# A nanobody on the helical face of dihydroneopterin aldolase

The surface this nanobody (VHH) covers on dihydroneopterin aldolase from Spirochaetaceae is built mainly from two helices, bordered by loops and a strand. It mixes nonpolar side chains with hydroxyl groups and acidic residues. All structures and binding outcomes here are predicted rather than measured.

Target sequence: MRGTTGFRDQEVSCIIGVRPAERQAEQPLVVDLAMEYDFSRAAARDDLADAVDYSAVARLVADHLRESRYGLLEAAAVGVASLITTSYPVVRRVIVELRKPRAMSGSAVSYVRFDTAQE

Starting nanobody: QVQLQESGGGLVQAGGSLRLSCAASGRISSSMPMGWFRQAPGKEREFVAAISWTEGGAKYVDSVKGRFTISRDNSKNTVYLEMNSLKPEDTAVYYCGAPRRPVFDIGGLENYDYWGQGTQVTVSS

The predicted pose of the binder on its target:
Amino acid sequence: MRGTTGFRDQEVSCIIGVRPAERQAEQPLVVDLAMEYDFSRAAARDDLADAVDYSAVARLVADHLRESRYGLLEAAAVGVASLITTSYPVVRRVIVELRKPRAMSGSAVSYVRFDTAQE
Amino acid sequence: QVQLQESGGGLVQAGGSLRLSCAASGRISSSMPMGWFRQAPGKEREFVAAISWTEGGAKYVDSVKGRFTISRDNSKNTVYLEMNSLKPEDTAVYYCGAPRRPVFDIGGLENYDYWGQGTQVTVSS
């Protein structure tokens, strides 16, 4: 019984980017995360212990991004995905999208999307 | 800029138990995977156990499954290796390691960038 859980629009203020100005000041980084796993135990028992706690994952992701000060969005996305898959082995697939809403002028938003199923 | 400090090694009789500790300090994420590796005289360093953010993500080499347990205290940025039913074959220097960034294979020796100095475990027959 496969299902997907996660969160959208988590904002993390962190150092991200390679430009000199980006190394000196935090900017918003917006996170969407989807995690695919077998819901059978959680659905049968209605017990948080049998589910992936997406609130705990969100805290882990935010702390990791603040501490790591990544340069490339690609490195950040892969780092987040690897952290989740090694912390929650029941998770079969992770999709991470990272957006930098203030990195470009105007309405354009730069982003990366990484999906562990395509590797 | 990252320091790893092992402790808890020693001499023990076969069938005995030891608890190793590894404290991490410096610029390292509290969510970073950490692992235990060991090296016996004349042998290559080999994977023993590793843990990511949660104990549910722990990985073990087959020869220690059911005897060794890895755990962590994120508030102290410390990992532990509880070693039970020790055998003379477990005699080695035990090293704590951490990668520079999260990796998909926390048991892969090549993925580890930071190392402690090691602690000797000797199991007498």

Numbering is sequential along each chain and follows no antibody scheme. Each mutant is made from the current lead, initially the starting nanobody, and compared with it.

## CDR1 and CDR2 along the helices

The predicted affinity conferred by Ser29→Thr + Val103→Leu trails that of the current lead by a wide margin. Binder Ser29 hydrogen-bonds to target Glu67, while binder Val103 only grazes target Ser82 and Thr86. The mutant cannot be placed reliably on the target, and neither mutation can be blamed alone.

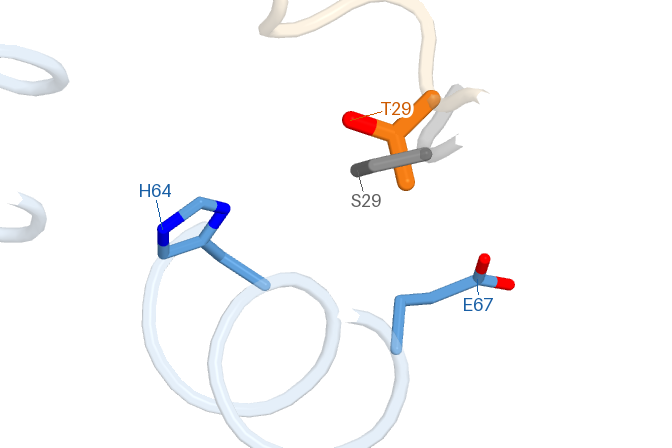
Ser29→Thr is shown with the old side chain in gray, the new one in orange, and target His64 and Glu67 in blue. Dashes in these pictures mark polar contacts in a single prediction; only those that persist from model to model count as bonds in the text.

For Ser31→Thr, the call is that predicted binding is up. The serine rests against target Leu83, whereas threonine meets target Leu60, Asp63 and His64 and hydrogen-bonds to the histidine. Binder Pro33 takes up the contact with Leu83. The added methyl group plausibly improves the fit while preserving a hydroxyl. This mutant becomes the current lead.

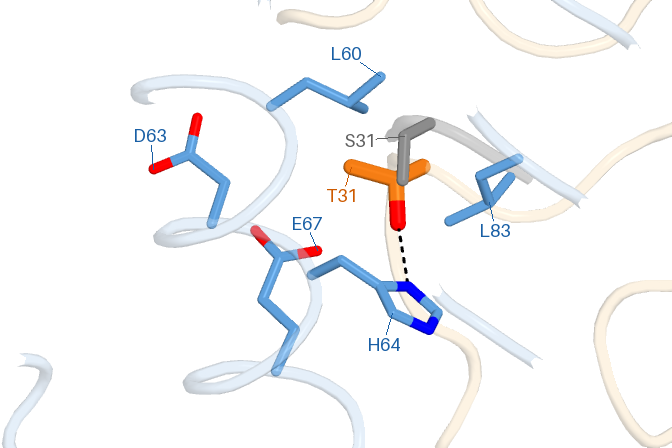
Ser31→Thr is shown among target Leu60, Asp63, His64 and Leu83.

Calculations indicate that Ser52→Thr strongly disfavors complex formation. In CDR2, Ser52 hydrogen-bonds to target Thr86 and Ser87, and threonine keeps only the bond to Ser87. Binder Trp53 and Thr54 lose their own bonds to Ser87, and binder Pro33 leaves target Leu83. Here an extra methyl seems to crowd a closely fitted loop, and serine stays.

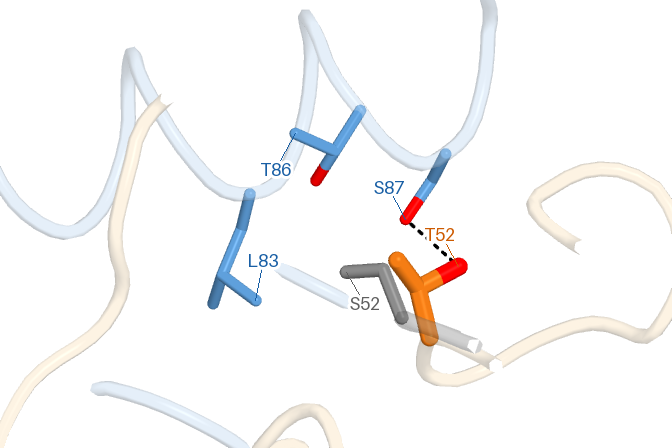
Ser52→Thr is shown beside target Leu83, Thr86 and Ser87.

As modelled, Trp53→Tyr + Gly56→Ser probably enhances recognition of the target. Tyrosine preserves the tryptophan's contact with target Leu60 and its backbone hydrogen bond to target Ser87. The new serine bonds to the backbone of Ser87, a residue that glycine hardly reaches. Elsewhere, binder Pro102 gains a backbone bond to target Ser82, and some packing contacts shift. The added hydrogen bonds may explain the gain, although the mutations are not tested separately. Both are carried forward.

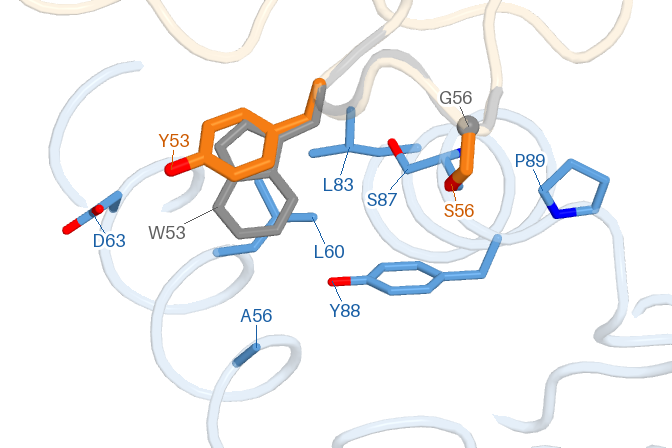
Trp53→Tyr + Gly56→Ser is shown with target Leu60, Ser87, Tyr88 and Pro89.

Ser52→Thr + Thr54→Ser is predicted to be highly unfavorable for binding. Binder position 52 again loses its bond to target Thr86. Binder Ser54 fails to keep the threonine's bond to the backbone of target Ser87, and binder Tyr53 loses its bond to that residue too. A smaller neighbor apparently does not make room for threonine at 52, and the current lead stands.

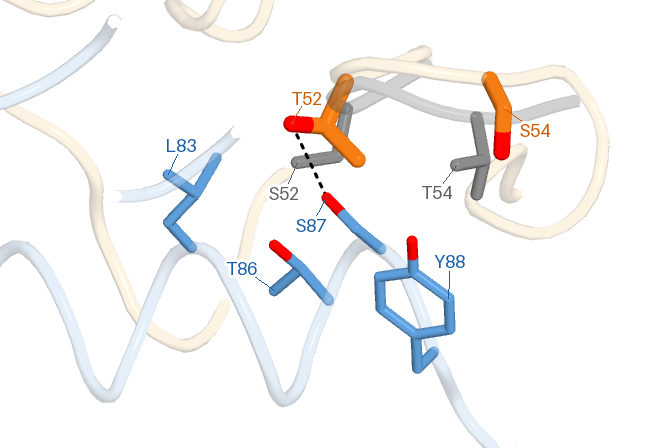
Ser52→Thr + Thr54→Ser is shown near target Thr86, Ser87 and Tyr88.

For the Thr31→Tyr mutant, computed binding deteriorates sharply. Threonine nestles against target Leu60, Asp63 and His64, but with tyrosine no dependable arrangement of the complex emerges. A site that accepts serine and prefers threonine is probably too tight for an aromatic ring. Threonine is retained.

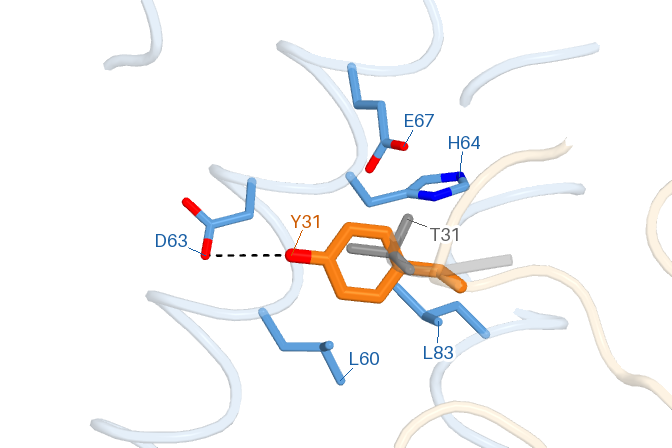
Thr31→Tyr is shown with target Leu60, Asp63, His64 and Glu67.

## CDR3 around target Ser82, with CDR2 alongside

The modelled affinity of Tyr53→Arg + Pro102→Ala falls far below that of the current lead. Arginine still touches target Leu60 but lacks the backbone bond to target Ser87. In CDR3, Pro102 lies against target His64, Gly79 and Leu83, spanning both helices, and its backbone bonds to target Ser82. Alanine keeps only the Gly79 contact. Both loops give up interactions, so the cost cannot be assigned to either.

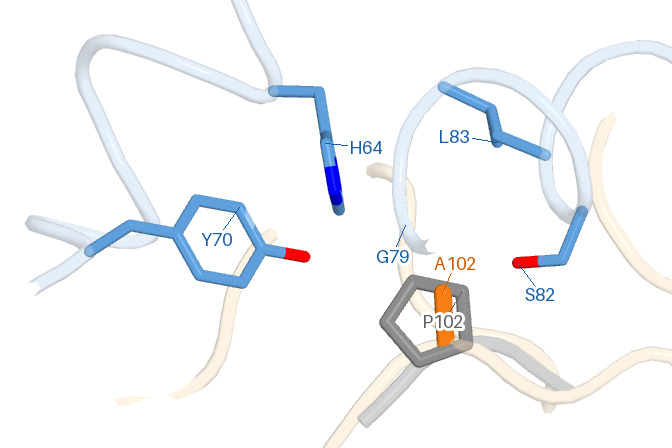
Pro102→Ala is shown among target His64, Gly79, Ser82 and Leu83.

The call for Ser52→His + Pro102→Gln is that predicted binding is down steeply. Histidine puts a ring where a small hydroxyl bonds to target Thr86 and Ser87, and glutamine puts a flexible polar chain where proline fits between the helices. Either could disrupt the interface, but the mutant's placement is too uncertain to show new contacts.

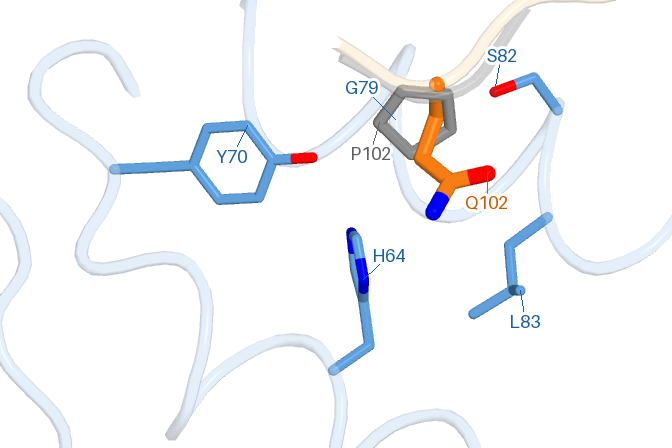
Pro102→Gln is shown with target His64, Tyr70, Gly79 and Leu83.

Calculations indicate that Val103→Tyr disfavors complex formation. Like valine, tyrosine only brushes target Ser82 and Thr86, but the adjacent binder residue, Phe104, loses contact with target Phe114. The larger side chain may unsettle its neighbor while adding nothing of its own. The mutation is not kept.

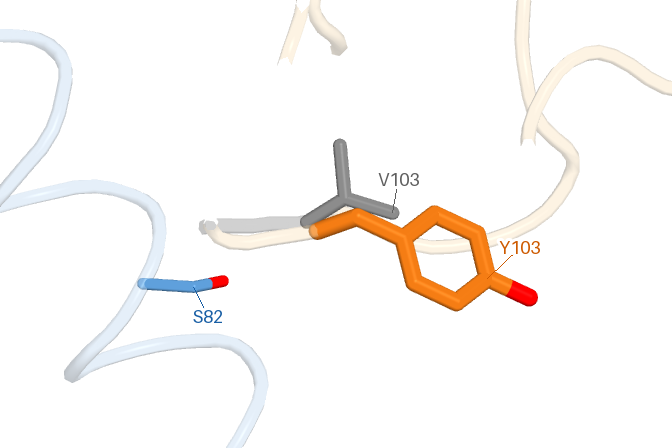
Val103→Tyr is shown beside target Ser82.

According to the prediction, Pro102→Tyr probably impairs recognition severely. Tyrosine lies along target Val78, Gly79 and Ser82, giving up proline's contacts with target His64 and Leu83 and the backbone bond to Ser82. The other loops also suffer: binder Ser29, Thr31 and Tyr53 lose interactions with target Glu67, Asp63 and Ser87, respectively. This suggests that the compact proline, which stays, helps seat the whole nanobody.

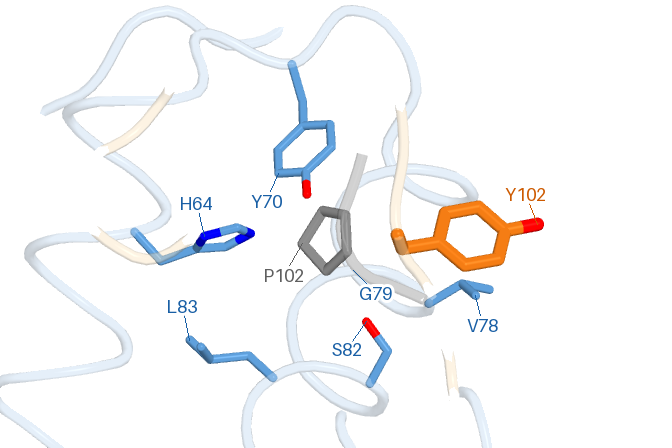
Pro102→Tyr is shown with target His64, Val78, Gly79, Ser82 and Leu83.

Pro102→Asn + Phe104→Ser is expected to be very unfavorable for binding. In the current lead, Phe104 covers target Ala81, Ser82, Thr85, Phe114 and Thr116. Exchanging both rings for small polar groups presumably removes much of the nonpolar surface that CDR3 buries. No trustworthy bound structure results, and the share due to Phe104 is unknown.

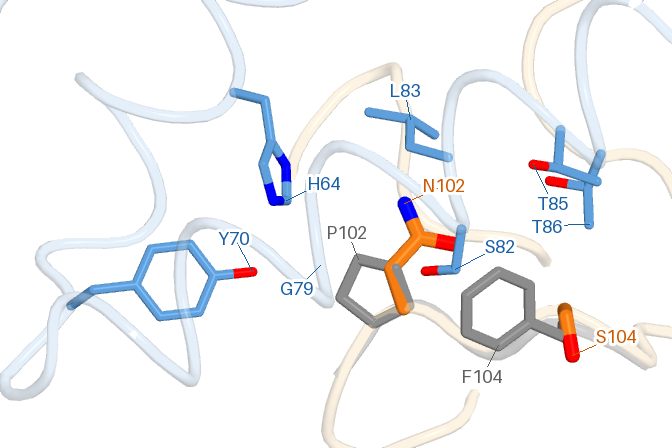
Pro102→Asn + Phe104→Ser is laid onto the earlier design's pose, near target His64, Gly79, Ser82 and Thr85.

For the Ala58→Thr + Val103→Pro mutant, predicted binding improves. Binder position 58 makes no steady target contact before or after, and proline skims target Ser82 and Thr86 much as valine does. Nearby, binder Thr54 settles against target Ser87, and binder Phe104 trades target Thr85 for Val78. The mutated residues' own contacts do not explain the gain. Proline may stiffen CDR3 in a useful shape, but neither mutation is isolated. Both enter the current lead.

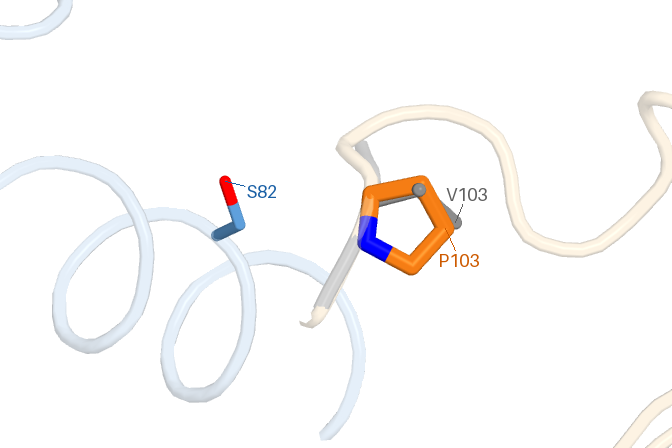
Val103→Pro is shown next to target Ser82.

## The polar patches at target Glu67 and Thr86

The computed affinity conferred by Ser30→Leu lags far behind that of the current lead. Binder Ser30 hydrogen-bonds to target Glu67 through both backbone and side chain, whereas leucine merely leans on it. Binder Ser29 loses its packing against Glu67, and binder Ser52 its hold on target Thr86. A hydrocarbon side chain cannot donate a hydrogen bond to a carboxylate, which likely accounts for the decline.

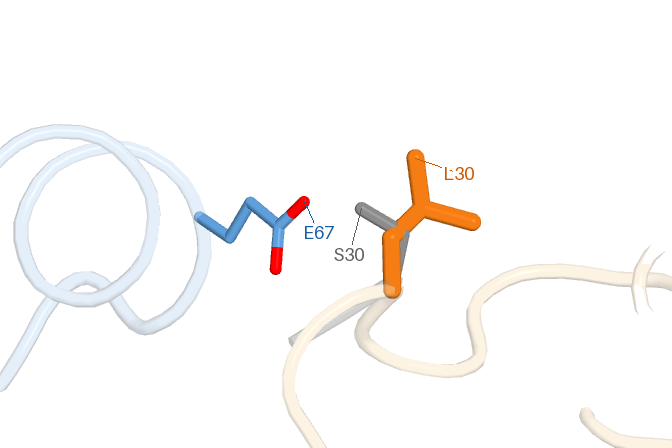
Ser30→Leu is shown beside target Glu67.

For Ser52→Asn + Thr54→Arg, the call is a large drop in modelled binding. Asparagine bonds to target Thr86, including its backbone, but no longer to target Ser87. Arginine keeps contact with target Tyr88 while forfeiting the bond to the Ser87 backbone. Binder Tyr53 and Arg101 also lose bonds to target Ser87 and Ser68, respectively. Together, the longer side chains seem unable to reproduce the close network around Ser87, and neither is kept.

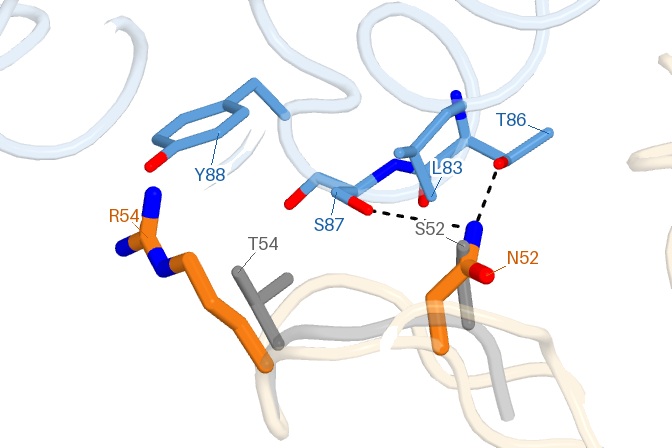
Ser52→Asn + Thr54→Arg is shown with target Thr86, Ser87 and Tyr88.

Calculations indicate that Ser30→Asp + Pro103→Lys works against complex formation. Aspartate replaces the serine's hydrogen bonds to target Glu67 with a nearby like charge, while lysine remains as peripheral to target Ser82 and Thr86 as proline. Charge repulsion is a plausible cause, though a looser CDR3 could contribute. The current lead is unchanged.

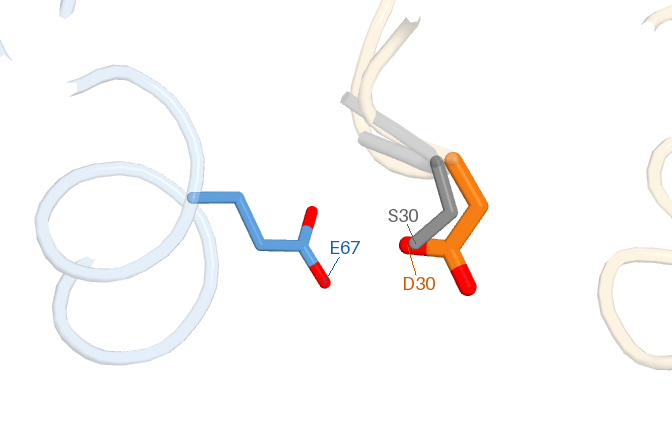
Ser30→Asp is shown next to target Glu67.

## The interface as a whole

The best design of the series carries Ser31→Thr + Trp53→Tyr + Gly56→Ser + Ala58→Thr + Val103→Pro. It is predicted to bind far better than the starting nanobody, and its interface is modelled with confidence.

Final nanobody: QVQLQESGGGLVQAGGSLRLSCAASGRISSTMPMGWFRQAPGKEREFVAAISYTESGTKYVDSVKGRFTISRDNSKNTVYLEMNSLKPEDTAVYYCGAPRRPPFDIGGLENYDYWGQGTQVTVSS

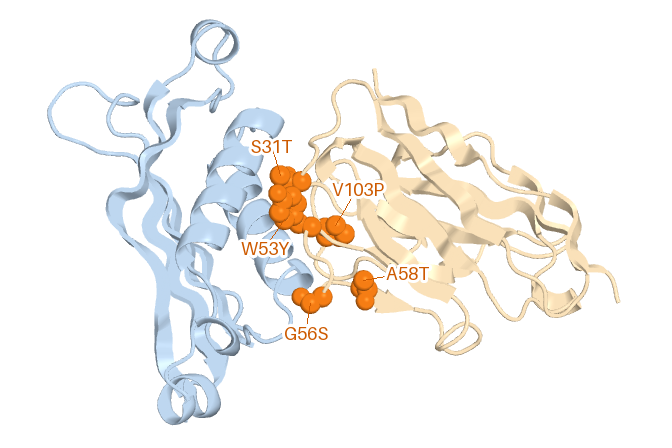
The whole final complex is shown with the target in pale blue, the binder in pale orange, and side chains that differ from the start as orange spheres.

In CDR1, the predictions favor small hydroxyl side chains: serines at 29 and 30 facing target Glu67, and threonine at 31 against target Leu60, Asp63 and His64. In CDR2, they favor a hydrogen-bond network around target Thr86 and Ser87, built from binder Ser52, Thr54, Ser56 and the backbone of Tyr53, whose aromatic side chain meets target Leu60. In CDR3, they favor nonpolar rings, with binder Pro102 between the helices and Phe104 reaching target Val78, Ala81 and Phe114. Binder Thr58 and Pro103 are favored as a pair despite making little direct contact.

The clearest things to avoid in the binder are leucine at 30, a bulky aromatic at 31, 102 or 103, and even one extra methyl at 52. With less certainty, because the evidence comes from paired mutations, the predictions also argue against a negative charge beside target Glu67 and against polar replacements for the CDR3 rings.